# Designing a minibinder for a PaaI family thioesterase

The binder covers a helix, a neighbouring strand and nearby loops on the target, a PaaI family thioesterase from Pseudomonadota. All structures and binding effects described here are computed predictions rather than measurements.

Target sequence: AAILLDSVMGLAVQTTLPAGTGYTTLEFKISFIRGMSQDTGVVRTEGKVINAGRRVATAEASITDASGKLLAHATTTCLVFELP

Starting binder: QSILVRGFRVGDYLFIIIYDEKEDTLYIAPYKIKKSPERKASLTLDLKKFKPIVEIDGEPVKGLKTITKKELEEIKNELGPYFDYFLNQ

Structure prediction before any mutation:
Amino acid sequence: AAILLDSVMGLAVQTTLPAGTGYTTLEFKISFIRGMSQDTGVVRTEGKVINAGRRVATAEASITDASGKLLAHATTTCLVFELP
Amino acid sequence: QSILVRGFRVGDYLFIIIYDEKEDTLYIAPYKIKKSPERKASLTLDLKKFKPIVEIDGEPVKGLKTITKKELEEIKNELGPYFDYFLNQ
């Protein structure tokens, strides 16, 4: 669950960044709401940027099952920096 | 068992890299960055079939291709330590 949430949050943040910039995670919080297994079937992890500042970005993401039930939720704070 | 998704930026493109731990397989697809992105991404995954669909700003990323061992080395050489940072988290 954590890897899925981190992946989509990072990807969402990257869509807001100029070429030549990167990010690194300063903090990450996950809430596990319901268990998941192969019997859960299709899951959808959705992430979006909450705030995209010049030095700091924040994002959130959720995992839902096919019926829309919430399985997990996360938030993150990322440091934005210029790549060498 | 999980799916790891990372991106790296080259010019106007964000190259989406997907690693499937179960099959030990790496996929890559290009995504052209929109001028005014909606700042969203999603991953739809059937936990039984383990076939991912990645979307950026509501649009599916198309053209996923497996990366060979040789192609992986070319990407690593292009990005150097930065690429290792993204893949070895």
């Amino acid at each position: 669950a954590a890897i899925l949430l981190d992946s989509v949050m990072g990807l969402a943040v990257q869509t807001t960044l100029p070429a030549g910039t990167g990010y690194t995670t300063l903090e990450f919080k996950i809430s596990f709401i319901r268990g998941m297994s192969q019997d859960t079937g299709v899951v959808r992890t959705e992430g979006k940027v909450i705030n995209a500042g010049r030095r700091v970005a924040t994002a959130e993401a959720s995992i839902t099952d096919a019926s829309g039930k919430l399985l997990a939720h996360a938030t993150t704070t990322c440091l934005v920096f210029e790549l060498p | 068992q999980s799916i790891l998704v990372r991106g790296f930026r080259v010019g106007d493109y964000l190259f989406i890299i997907i690693y499937d731990e179960k099959e030990d397989t790496l996929y890559i697809a290009p995504y052209k960055i929109k001028k005014s992105p909606e700042r969203k991404a999603s991953l739809t995954l059937d936990l039984k079939k383990f076939k991912p669909i990645v979307e950026i700003d509501g649009e599916p990323v198309k053209g996923l291709k497996t990366i060979t061992k040789k192609e992986l080395e070319e990407i690593k050489n292009e990005l150097g330590p930065y690429f290792d940072y993204f893949l070895n988290q």

Each design modifies the running best, initially the starting binder, and is compared with it. Replacements are always in the binder, and target residues are marked as such.

## 1. R39E and A41T

What happens with R39E in a loop and A41T in strand 4?

Prediction: The pair is expected to hurt binding badly. R39 rests against target T16 and V49, and A41 against target L11 and A12. Both lose that packing and their backbone hydrogen bonds to target V49 and G47, respectively. Branched threonine may crowd a space suited to alanine, though either replacement could be responsible.

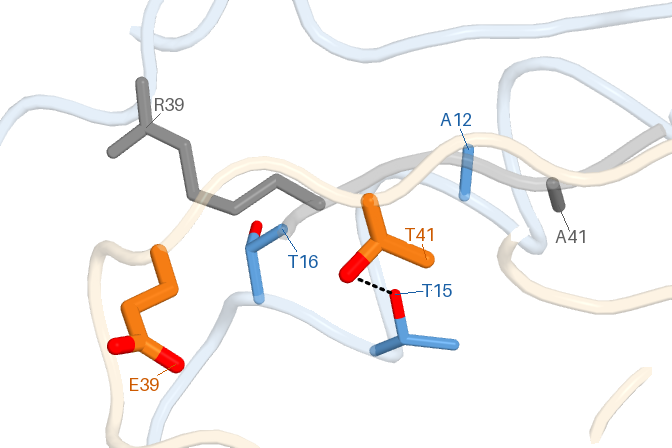
A41T and R39E near target A12, T15 and T16, with the old binder overlaid on the new pose, old side chains gray, new ones orange and target residues blue. These views use one predicted model apiece and draw its polar contacts as dashes; the text goes by what most predictions agree on, which may be fewer bonds.

## 2. V5N, G7N and T44R

How do V5N and G7N in strand 1 fare with T44R in strand 4?

Prediction: Together they are expected to hurt. N5 keeps valine's contacts with target S7, but N7 loses glycine's backbone hydrogen bond to target Q14. The new arginine gives up threonine's hydrogen bond to target R44 and brings a like charge close to it, which may add repulsion.

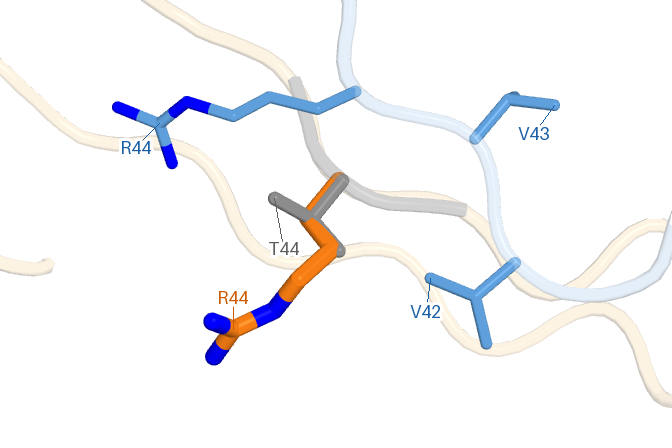
T44R beside target V42, V43 and R44.

## 3. L4M and L43Y

What follows from L4M in strand 1 and L43Y in strand 4?

Prediction: This design is expected to hurt binding. Y43 keeps the backbone bond to target T45 and adds contacts with target L4, S7 and V8. However, M4 loses leucine's contact with target I3, and binder R6 loses its salt bridge to target D6. The larger ring may displace strand 1.

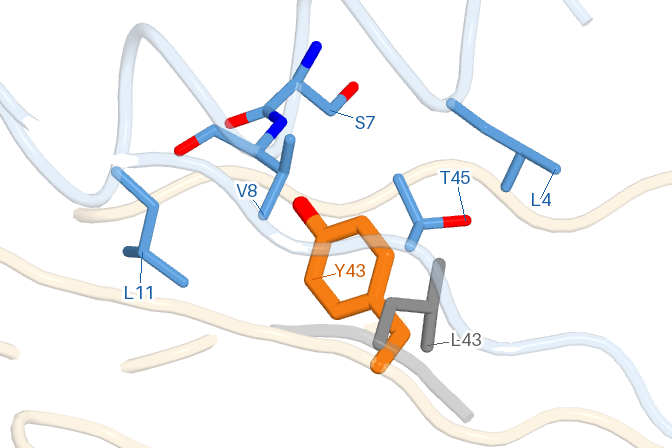
L43Y with target L4, S7, V8, L11 and T45.

## 4. L14W and F86D

What do L14W in strand 2 and F86D in helix 2 do?

Prediction: They are expected to hurt severely. W14 keeps leucine's contact with target Q14 and reaches target T15, while D86 loses phenylalanine's faint contacts. Binder V5 and I16 stop packing against the target helix. Tryptophan's bulk or the loss of a hydrophobic ring could disturb the fit.

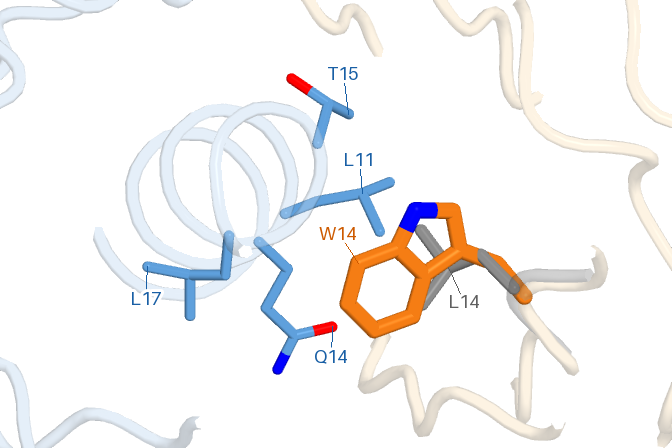
L14W near target L11, Q14, T15 and L17.

## 5. Q1S, I3V and S42A

What comes of Q1S at the N-terminus, I3V in strand 1 and S42A in strand 4?

Prediction: The combination is expected to help, and becomes the running best. Position 1 stays off the target and position 3 still only grazes it. A42 keeps serine's packing against target E46 but cannot hydrogen-bond to target R44. That bond appears dispensable, although the contacts do not explain the gain.

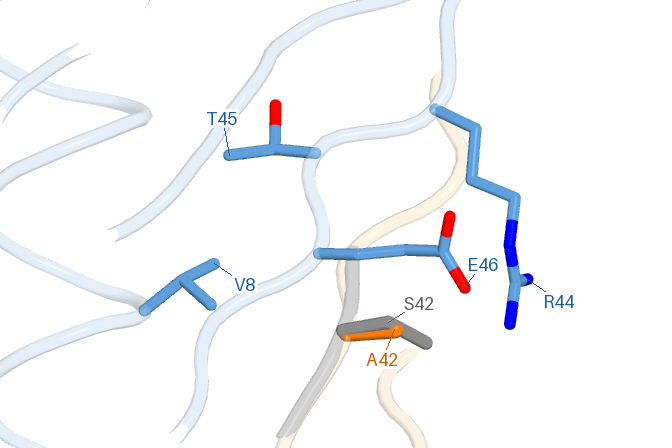
S42A near target V8, R44, T45 and E46.

## 6. K40R and K76R

How does the binder respond to K40R in strand 4 and K76R in helix 1?

Prediction: Little change is expected, so the running best stays. R40 leans on target K48, which lysine only brushes, and position 76 remains off the interface. Both replacements preserve positive charge, which may explain the tolerance.

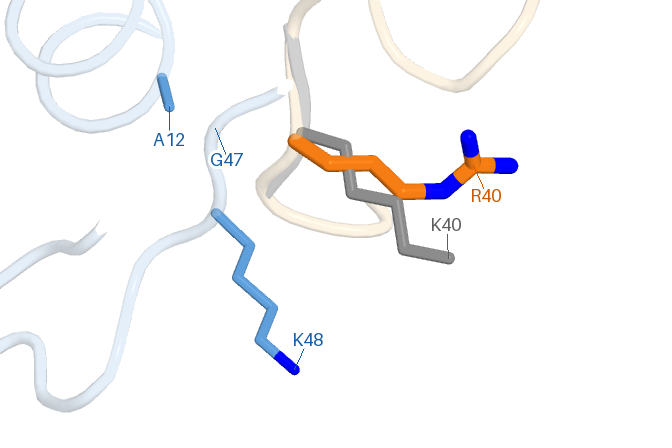
K40R beside target A12, G47 and K48.

## 7. V5A, D12N and K40R

What if K40R accompanies V5A and the loop replacement D12N?

Prediction: Binding is expected to stay about the same, and none is kept. A5 loses valine's packing on target S7 but retains the backbone hydrogen bond, which may matter more. Position 12 has no lasting target contact either way, and R40 again meets target K48.

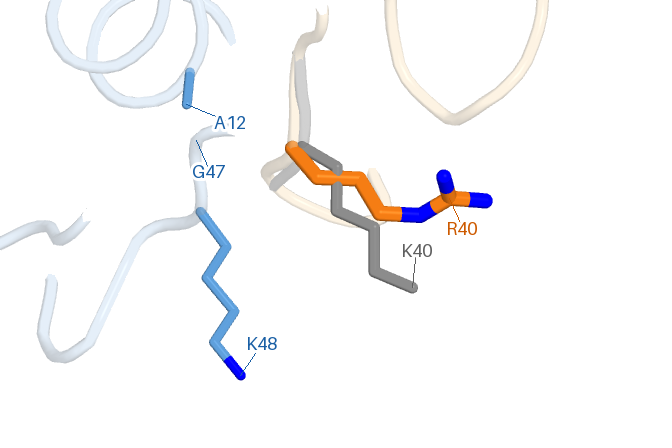
K40R with target A12, G47 and K48.

## 8. A41K, L45T and L47Y

What is the effect of A41K and L45T in strand 4, with L47Y in the following loop?

Prediction: These replacements are expected to hurt greatly. The backbone bonds from these positions to target G47, V43 and G41 all disappear. K41 contacts target K48 instead of L11 and A12, and Y47 loses leucine's packing on target T40 and V43. The larger side chains may pry the paired strands apart.

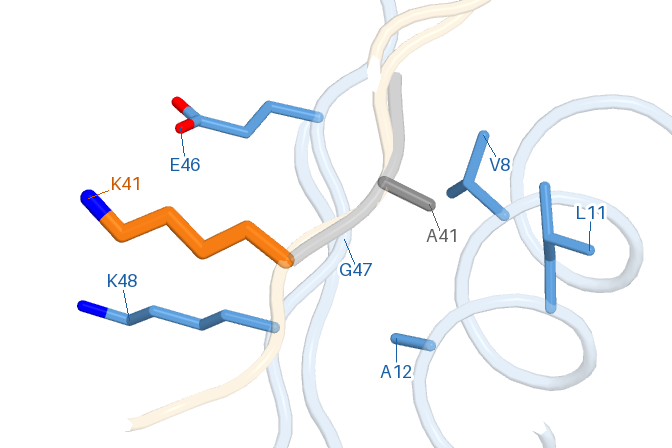
A41K near target V8, L11, A12, E46, G47 and K48.

## 9. T44I and Q89T

What happens with T44I and the C-terminal replacement Q89T?

Prediction: The expected effect is roughly neutral, and neither is adopted. Isoleucine is branched like threonine but lacks the hydroxyl that bonds to target R44. T89 loses glutamine's contact with target T24. Neither interaction seems essential here.

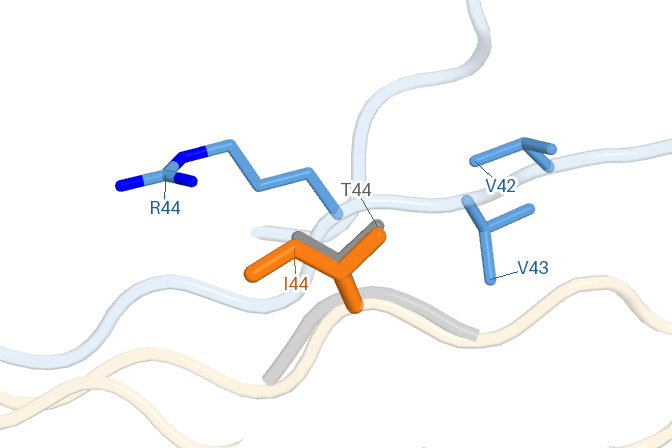
T44I beside target V42, V43 and R44.

## 10. L4R, K40R and V54L

How do L4R and K40R fare with V54L in strand 5?

Prediction: They are expected neither to help nor to hurt much, leaving the running best in place. R4 maintains leucine's contact with target I3, plausibly through its hydrocarbon stem. L54 reaches target L11 better than valine does, and R40 rests on target K48, without apparent benefit.

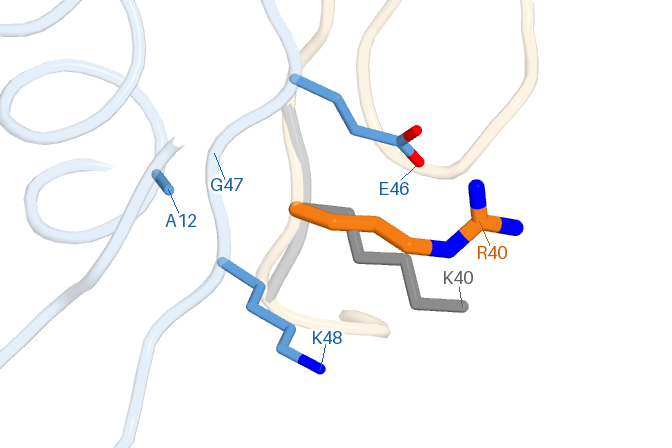
K40R near target A12, E46, G47 and K48.

## 11. L43E and Y85K

What results from L43E together with Y85K in helix 2?

Prediction: The pair is expected to hurt. E43 retains the backbone bond to target T45, and K85 still touches target F81, but binder S2 and V5 lose packing on the target helix. Charged side chains may be poor substitutes near hydrophobic target V8 and F81.

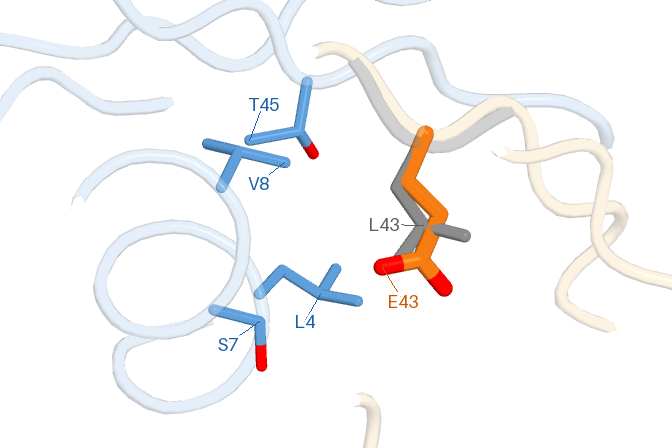
L43E with target L4, S7, V8 and T45.

## 12. V5T, G7E and L47I

What do V5T, G7E and L47I do together?

Prediction: This set is expected to hurt binding. T5 adds a hydrogen bond to target S7, and I47 keeps its backbone bond while touching target M36 and V43 but no longer T40. E7 bonds to target Y23 but loses glycine's backbone bond to target Q14. As in design 2, binder R6 loses its salt bridge, suggesting that a side chain at position 7 shifts strand 1.

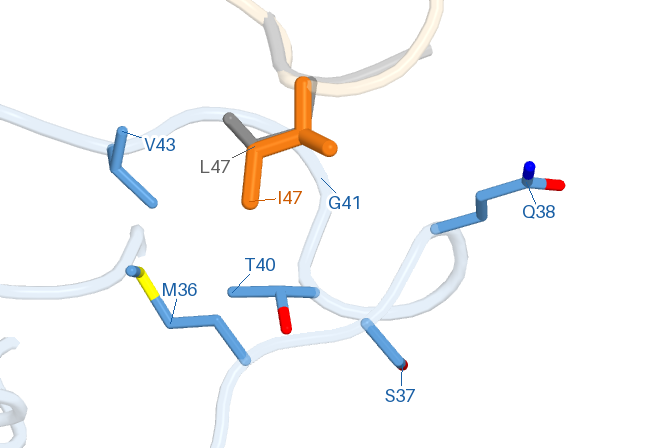
L47I near target M36, S37, Q38, T40, G41 and V43.

## 13. R9E and R39Q

What follows from R9E in strand 1 combined with R39Q?

Prediction: They are expected to hurt. Q39 preserves arginine's contacts with target T16 and V49. E9 loses the hydrogen bond to the backbone of target L17 and the packing on target A19. Glutamate cannot donate that bond, making R9E the likelier cause.

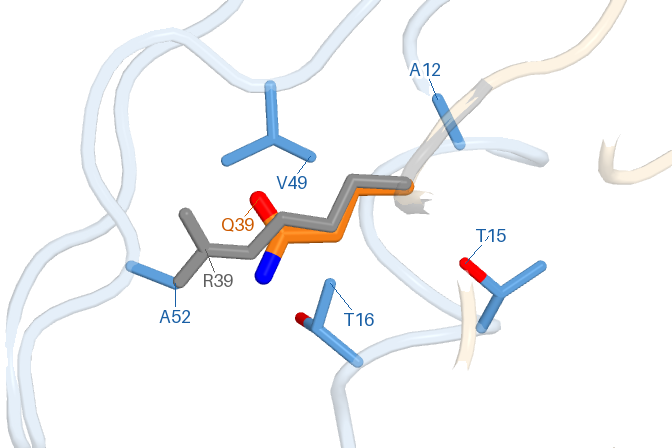
R39Q near target A12, T15, T16, V49 and A52.

## 14. K32R and F50R

How does the binder fare with K32R in strand 3 and F50R in a loop?

Prediction: This pair is expected to help, and joins the running best. Neither position steadily touches the target, before or after. Binder Y85 gains a hydrogen bond to the backbone of target Y23, so the benefit may be indirect, but its cause is unclear.

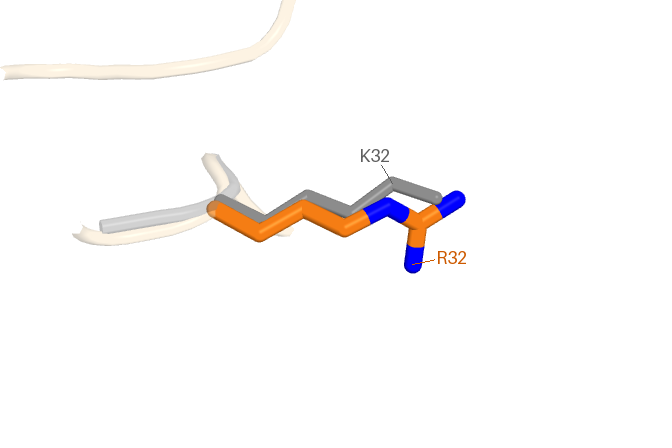
K32R, with no target residue close enough to be drawn.

## 15. L45A, F86H and Q89R

What comes of L45A, F86H and Q89R?

Prediction: The trio is expected to hurt. A45 keeps the backbone bond to target V43. H86, more polar than phenylalanine, loses firm contact with target Q14 and L83, and R89 drops glutamine's hydrogen bond to the backbone of target Y23. The binder's C-terminal end probably sits less snugly.

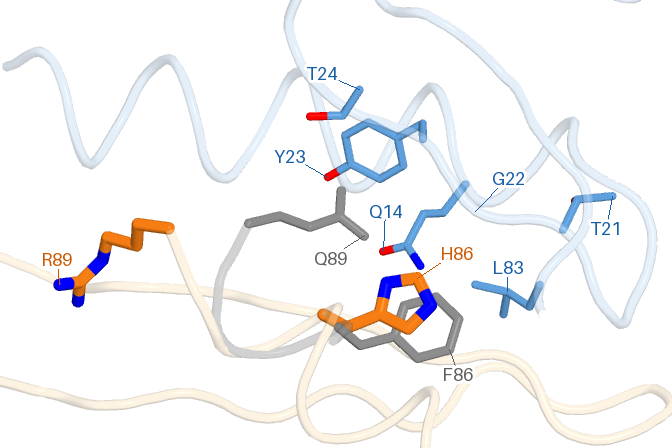
F86H and Q89R near target Q14, T21, G22, Y23, T24 and L83.

## 16. V5A, K40R and F83M

What if V5A and K40R come with F83M in helix 2?

Prediction: The combination is expected to hurt, even though R40 gains a salt bridge to target E46. A5 stops packing on target S7, and binder T44 and I56 lose contacts with target R44 and L11. Position 83 stays off the target. The earlier running best tolerates V5A and K40R in design 7, so F83M may unsettle the binder itself.

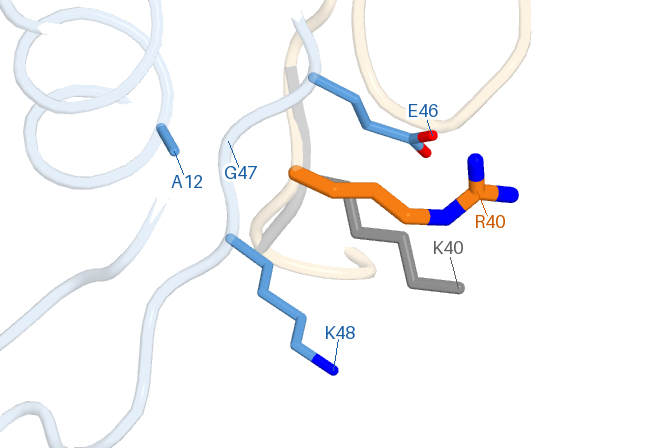
K40R beside target A12, E46, G47 and K48.

## The overall best

Design 14 is the overall best, carrying Q1S, I3V, K32R, S42A and F50R. It is predicted to bind far better than the starting binder, with a confidently modelled interface.

Final binder: SSVLVRGFRVGDYLFIIIYDEKEDTLYIAPYRIKKSPERKAALTLDLKKRKPIVEIDGEPVKGLKTITKKELEEIKNELGPYFDYFLNQ

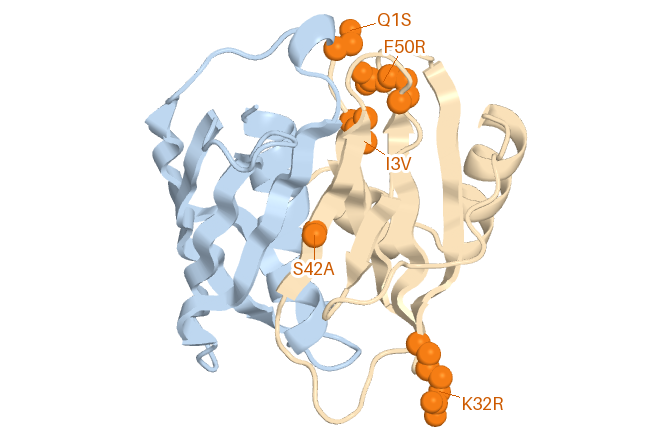
The final complex, with the target pale blue, the binder pale orange and side chains that differ from the start as orange spheres.

## What does this target want from a binder?

The predictions favor intact strand pairing, with binder positions 39, 41, 43, 45 and 47 bonded to the backbone of target V49, G47, T45, V43 and G41. They favor small alanine at 41 and leucine at 43, 45 and 47, while alanine suffices at 42.

Along the target helix and the loop after it, they favor G7, L14 and arginines at 6 and 9, which reach target D6 and L17. Binder E55 complements target R44, and aromatic Y82, Y85 and F86 cover the surface around target F81 and L83.

Because replacements come in groups, individual causes remain inferences. The predictions favor avoiding bulk at 7, 14 and 41, negative charge at 9 and 43, positive charge at 44, and polar replacements at 86. Extra contacts offer little when existing backbone bonds or salt bridges are lost.